A phenylalanine on a helix of the target, an ABM domain-containing protein, sits amid a site that also takes in acidic side chains, a strand and the N-terminal loop. The binders compared here are nanobody variants. Their structures are modelled, and every stated effect on binding comes from a computed interface score, not from an experiment.

Target: MSDIAPATLPEPPYYVVVFSALITKGCEDYDERAAHMLELAFEQPGFLGIDSALSGSGLGITVSYWRDDASIRAWRDQAEHAVTRAEGRERWYEKFVVHVARVERSYSYTRPARS

Starting nanobody: QLQLVESGGGLVQAGGSMRLSCAASGTFRILAAGWHRQAPGKQRELVARIIKRKANYDDSVKGRFTISRDNTKNTVYLQMNSLKVEDTAVYYCAAFGYDRDAPEFDFQNYWGQGTQVTVSS

A model of the two together, with the target as the first chain:
Amino acid sequence: MSDIAPATLPEPPYYVVVFSALITKGCEDYDERAAHMLELAFEQPGFLGIDSALSGSGLGITVSYWRDDASIRAWRDQAEHAVTRAEGRERWYEKFVVHVARVERSYSYTRPARS
Amino acid sequence: QLQLVESGGGLVQAGGSMRLSCAASGTFRILAAGWHRQAPGKQRELVARIIKRKANYDDSVKGRFTISRDNTKNTVYLQMNSLKVEDTAVYYCAAFGYDRDAPEFDFQNYWGQGTQVTVSS
């Protein structure tokens, strides 16, 4: 039985940051560095949750959820994150795009449990 | 393959204490862990979260609940003191992480099946 599920979030409104990136092949340290950045993101004030997926083609999509825009800006400016972002441009990413949006509505479904 | 298994729930009188445990599969590398709760008819809400050694709590439980982890047992705990009737809910362990033995780091949110905590007056 799979216990995987999307992030659990409060009622909107909140903010989302969508990071879509084509990851350079052969970057051995990417996974460890990504794990560290995710740990730091979880510690940030205003962080609500995250969903992440990496395809076999090397396209990665990370969606992080934040209480407000100020929290997103603070995370972008966090010193270790800023250094890691600069390093990523040099070593890990062929292309990426970042979208910042306000979430107005959300819907969820959970298949009824079989205990 | 990867599982989170909650235990420790049950019935307790108001003012009492209870400890919940969440055991993760041995190969599960936990980056962040937490406890959520859901009362009937309500949304599931975050109660406590721990990253490495830093803990964060919902205001409704601050000072009463303590989250901790034991990496040697790959287990996360929630110590609940001064319990109130309002704490009655199904409690879910959640962890964000991946399988150390998988060929790719697939970072996902994982959930346990839940354990009922009932606080009687």

Numbering runs sequentially along each chain, not by an antibody scheme. Residues belong to the nanobody unless marked as the target's. Each design is built on and compared with the reference, the best design so far, initially the starting nanobody.

R29 in CDR1 grazes target E39, and F107 in CDR3 lies against target A34, A35 and L38. What do R29N and F107I do?

Prediction: The score is essentially unchanged, and the reference stays. N29 has no steady partner and I107 touches only target L38, suggesting that some of the ring's helix contact is dispensable.

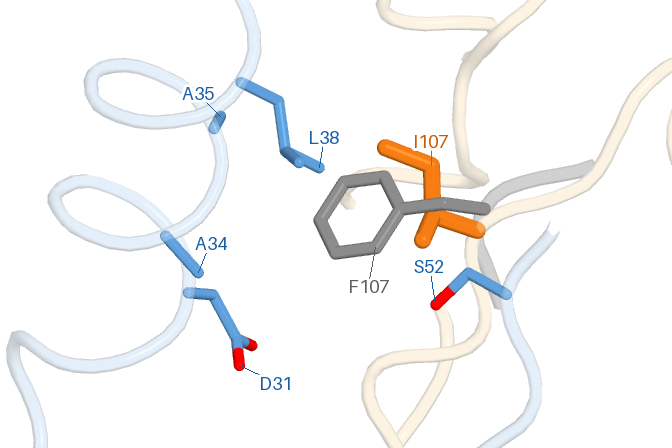
F107I beside target A34, A35 and L38, with the old side chain gray, the new one orange and target residues blue. In every panel, a dashed line is a polar contact in that particular model; some don't hold up in repeat predictions, and the text doesn't count them.

R49 in CDR2 touches target F42 and hydrogen-bonds to its backbone. N109 in CDR3 hydrogen-bonds to target D51 and the backbones of target A5 and I50. How does R49Y with N109L fare?

Prediction: The pair is predicted to destabilize the complex greatly, and no reliable pose emerges. Lost hydrogen bonds at either position could be responsible.

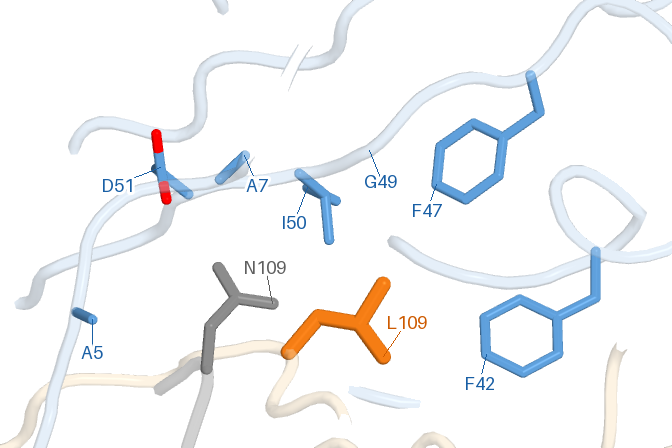
N109L beside target A5, I50 and D51.

L31 in CDR1 rests on target A35, L38 and E39. What if L31R accompanies N109V, which replaces the hydrogen-bonding asparagine?

Prediction: A large predicted loss follows, with the binding geometry unresolved. Arginine brings charge to a partly nonpolar patch, and valine lacks an amide; either may matter.

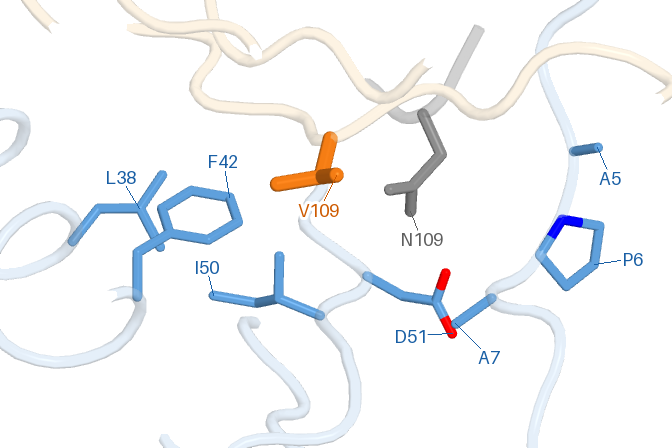
N109V near target A5, I50 and D51.

F107 covers the target helix, while Y110 in CDR3 touches target I4. What comes of F107S with Y110K?

Prediction: Affinity is expected to fall sharply. The nanobody cannot be placed with confidence, though making both aromatic residues polar plausibly sacrifices nonpolar burial.

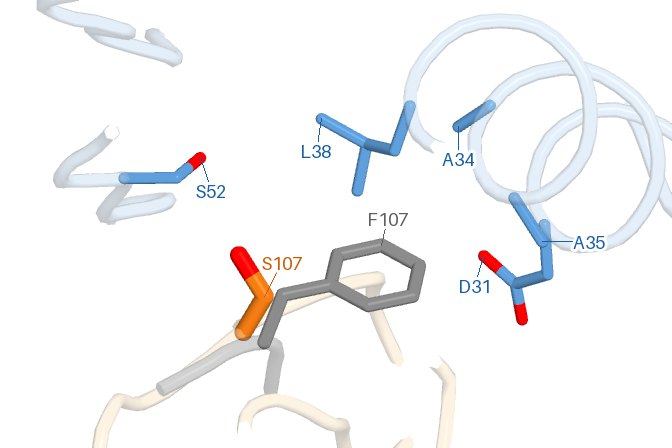
F107S facing target A34, A35 and L38.

What does R49L do alone, replacing the arginine that meets target F42?

Prediction: It is inferior by the score. No dependable pose is available, but leucine's side chain cannot donate a hydrogen bond to the target backbone, a likely cost.

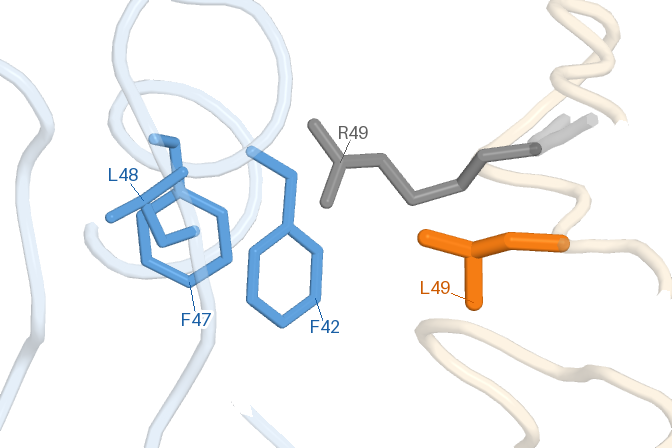
R49L with target F42, F47 and L48.

L31 and R49 both contact the target helix. How does L31Y with R49Q compare?

Prediction: This design is far inferior by the score, and its contacts are uncertain. Tyrosine may crowd the helix, or glutamine may lack arginine's reach.

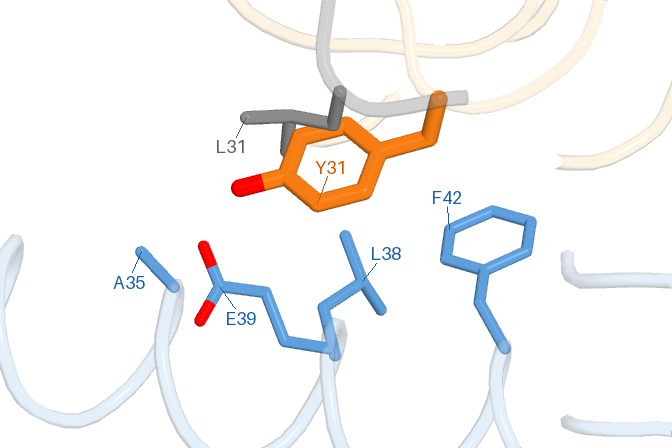
L31Y beside target A35, L38, E39 and F42.

Q108 in CDR3 touches target I4 and hydrogen-bonds to the backbone of target S52. What follows from Q108D?

Prediction: The substitution is expected to reduce affinity and leaves the pose in doubt. Aspartate is shorter, lacks a side-chain donor and adds negative charge near an acidic surface, all possible causes.

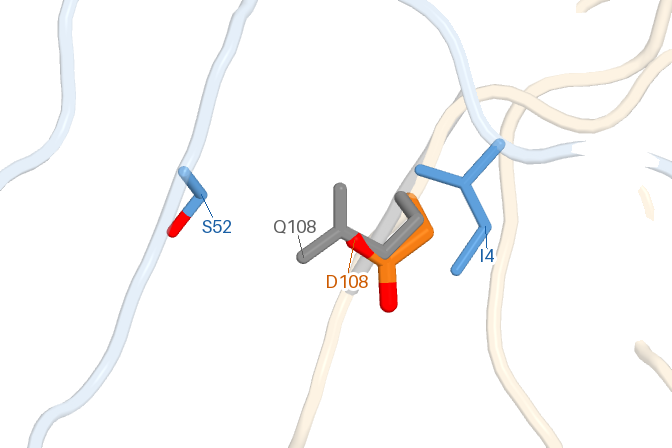
Q108D with target I4 and S52.

F107 meets the target helix, and N109 links the target's loop and strand. What about F107L with N109Y?

Prediction: Severe destabilization is predicted, without a trustworthy pose. Tyrosine may not fit asparagine's space, although its effect is not isolated.

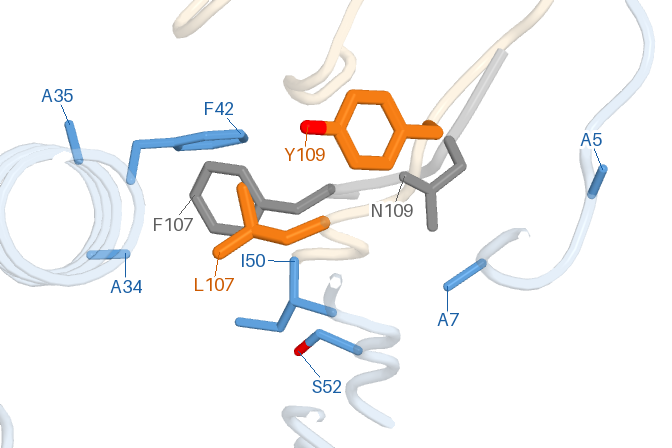
N109Y and F107L among target A5, A34, A35 and I50.

K52 in CDR2 forms a salt bridge with target E39, and F96 in CDR3 nestles against target L38, F42 and I50. What do K52D and F96Q bring?

Prediction: They bring a large predicted loss and no settled arrangement. Charge repulsion and a polar group in a hydrophobic cluster are both plausible reasons.

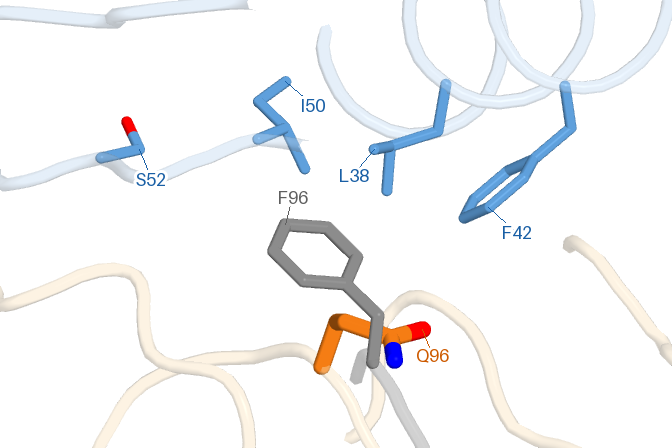
F96Q facing target L38, F42 and I50.

F105 in CDR3 touches target D31, with L31 farther along the same target helix. How does L31R with F105W fare?

Prediction: The pair is expected to reduce affinity greatly. Its contacts cannot be assigned, but another loss involving R31 casts suspicion on that arginine.

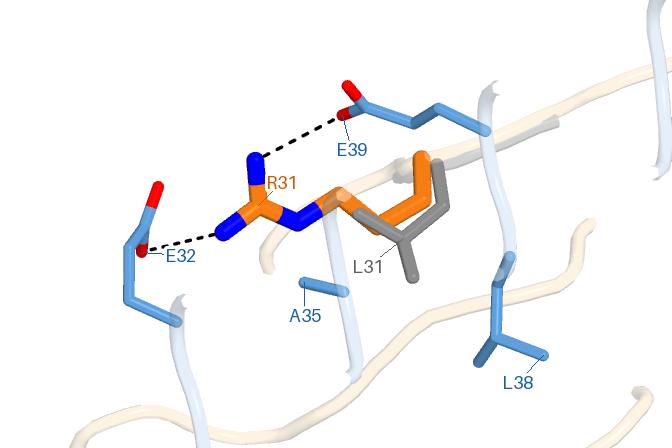
L31R near target A35, L38 and E39.

What if F105K alone replaces the ring beside target D31?

Prediction: It is predicted to stabilize the complex and becomes the reference. K105 still touches target D31, while framework H36 leaves target T8. Positive charge may suit this acidic end of the helix, though K105 shows no salt bridge.

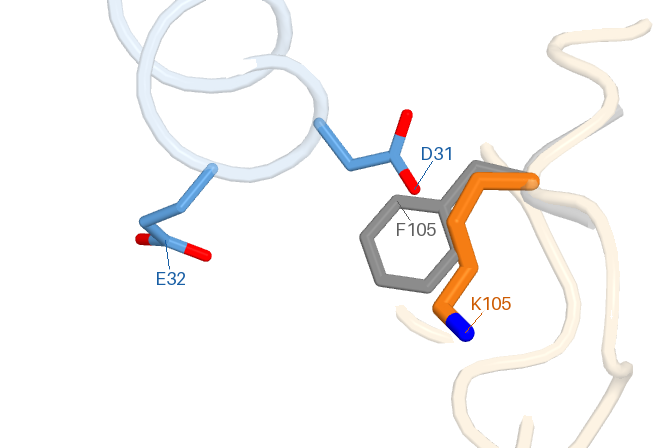
F105K with target D31 and E32.

R49 now only brushes target F42, F47 and L48, and Y98 in CDR3 skims target E32 and A35. N109 retains its hydrogen bonds, and Y110 still touches target I4. What do R49Y, Y98S, N109I and Y110F do together?

Prediction: The design scores far below the reference and yields no credible pose. Removing the N109 amide is again a suspect, among several.

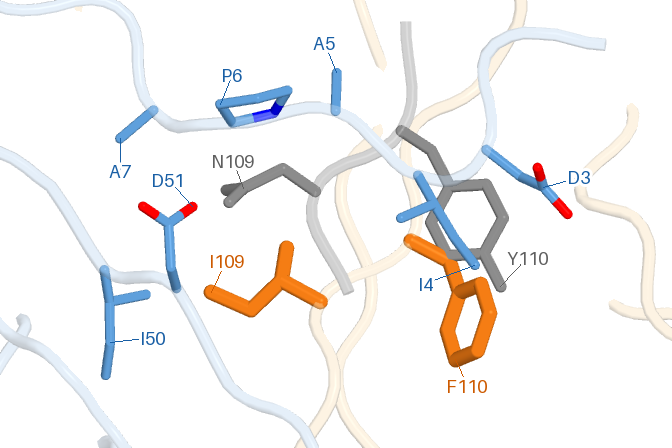
N109I and Y110F near target I4, A5, I50 and D51.

In this reference, R29 forms salt bridges with target E32 and E39, L31 and F107 lie on the helix, and R49 grazes target F42. What follows from R29Y, L31R, R49K and F107I?

Prediction: The predicted loss is large. Y29 disengages, R31 keeps target A35 and L38, and I107 merely skims target S52. K49 touches target F42 and bonds to the backbone of target F47. Peripheral contacts appear, but F96 leaves target F42, so disturbed central packing may outweigh them.

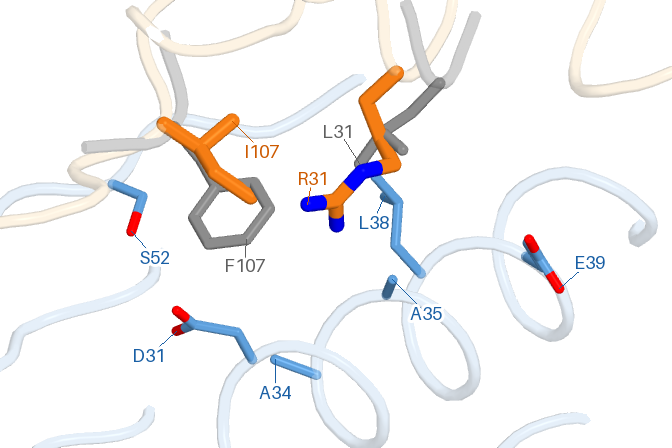
L31R and F107I along target A34, A35, L38 and E39.

How does R29K alone compare, given arginine's bridges to target E32 and E39?

Prediction: The two are about level by the score, so R29 stays. K29 makes no lasting contact, implying that these bridges contribute little.

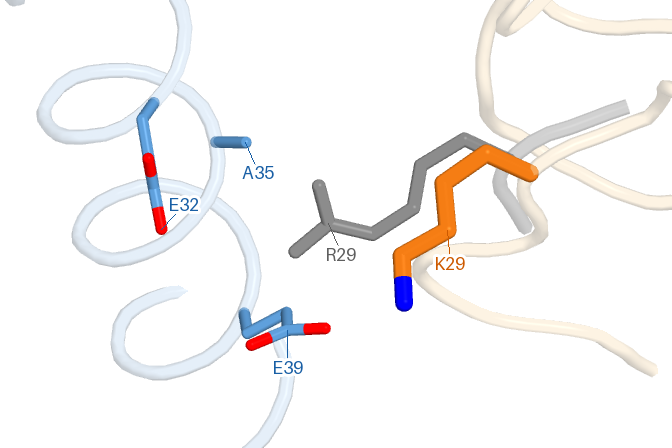
R29K near target E32, A35 and E39.

L31 touches target A35, L38 and E39, and its CDR1 neighbor A32 touches target F42. What do L31I and A32V do?

Prediction: They are expected to enhance affinity, and both enter the reference. I31 adds target F42 to leucine's contacts, and V32 also meets that ring. Y98 engages target D31 and E32, while N109 loses target D51 and framework W111 loses target T8. The branched side chains may fit the helix more snugly, though neither earns sole credit.

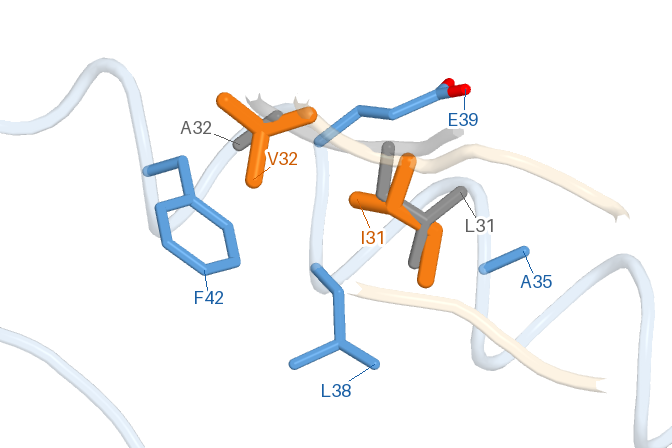
L31I and A32V against target A35, L38, E39 and F42.

F96 spans target L38, F42 and I50, and N109 bonds to the backbones of target A5 and I50. What comes of F96L with N109T?

Prediction: The complex is predicted to be strongly destabilized. L96 keeps only target F42, and T109 only its main-chain bond to target A5. I31 and R49 lose their interactions with target F42. The replacements probably lack the reach to span these surfaces.

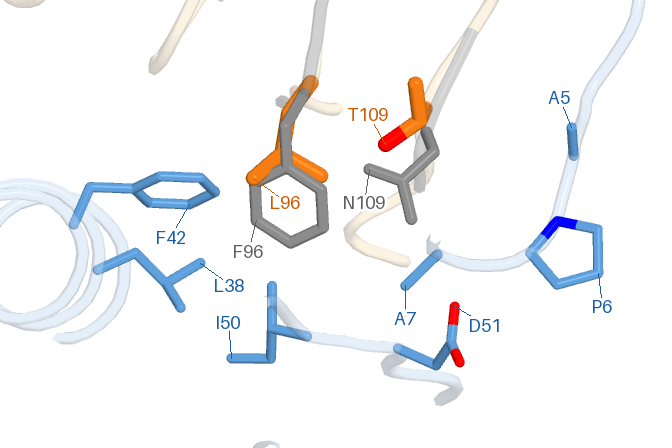
N109T and F96L among target A5, L38, F42 and I50.

V32 touches target F42, and I51 in CDR2 touches target E39, F42 and E43. K105 meets target D31, and F107 covers target A34, A35 and L38. What about V32A, I51G, K105F and F107P?

Prediction: A predicted gain makes this the reference. A32 keeps target F42, G51 and P107 hardly touch the target, and F105 spreads over target D31, A34 and A35. R49 now lies against target F42 and F47 and adds a bond to the latter's backbone. I31 leaves target F42, and the salt bridges from R29 to target E32 and K52 to target E39 disappear. The smaller residues may let R49 and F105 settle closer, but no substitution is isolated.

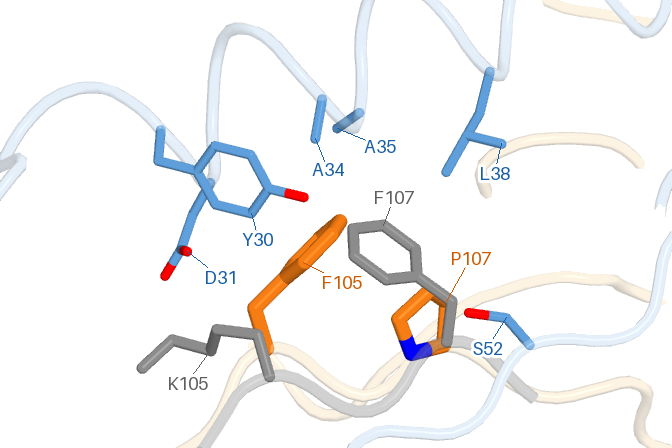
K105F and F107P along target D31, A34, A35 and L38.

G51 only grazes target E43. What does G51Y do?

Prediction: Much lower affinity is expected. Y51 contacts target F42 and E43, and I31, K52 and F105 gain interactions. However, R49 loses its bond to target F42 and its packing against target F47, and K52 loses its backbone bond to target E43. The ring seems to displace interactions worth more than those it adds.

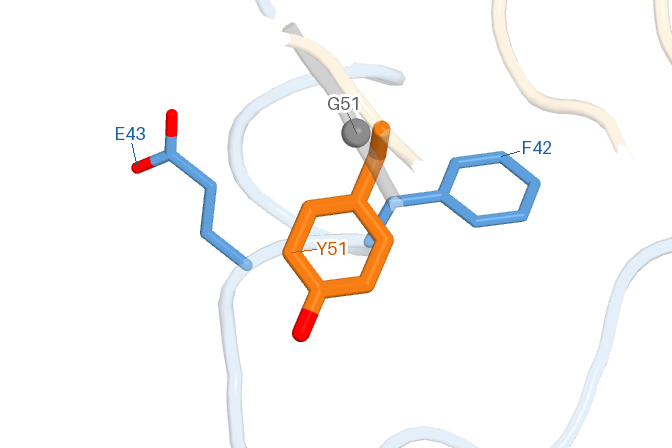
G51Y with target F42 and E43.

N56 in CDR2 lightly brushes target F42 and E43. How does N56S fare?

Prediction: The score hardly moves, and the reference stands. S56 has no persistent contact, as would fit a peripheral position.

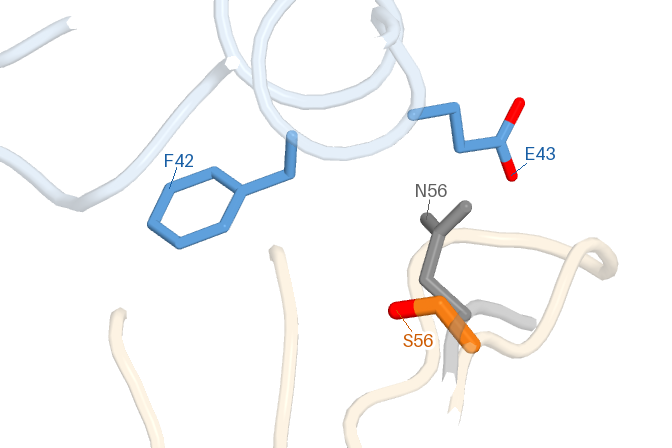
N56S near target F42 and E43.

The best design overall carries L31I, I51G and F107P. It is far superior to the start by the score, and its interface is modelled with confidence.

Final nanobody: QLQLVESGGGLVQAGGSMRLSCAASGTFRIIAAGWHRQAPGKQRELVARIGKRKANYDDSVKGRFTISRDNTKNTVYLQMNSLKVEDTAVYYCAAFGYDRDAPEFDPQNYWGQGTQVTVSS

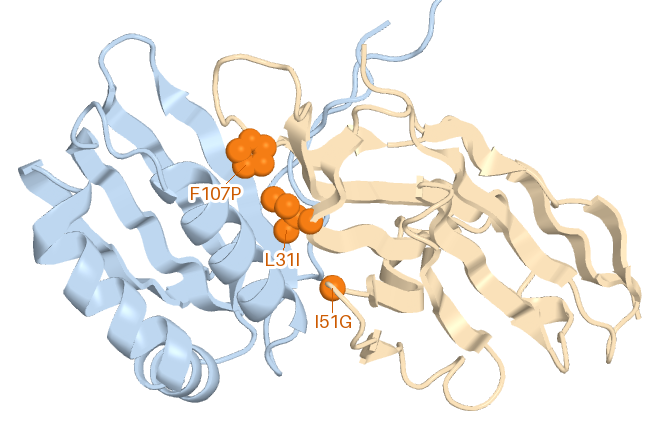
The final complex, with the target pale blue, the nanobody pale orange and side chains differing from the start as orange spheres.

The predictions favor nonpolar cover for the target helix: an aliphatic residue at 31 against target A35 and L38, a small one at 32 beside target F42, and phenylalanine at 96 across target L38, F42 and I50. Position 105 appears to depend on context, with lysine favored alongside F107 and phenylalanine serving alongside P107.

They also favor hydrogen bonds to the target backbone from R49, Q108 and N109, with Y110 and W111 lining the target's N-terminal loop. Every design replacing N109 is a large predicted loss, though each carries other substitutions. Positions 29 and 56 look tolerant. The clearest things to avoid are leucine at 49, aspartate at 108 and a bulky ring at 51, while combined substitutions also argue against arginine or tyrosine at 31 and against giving up the ring at 96.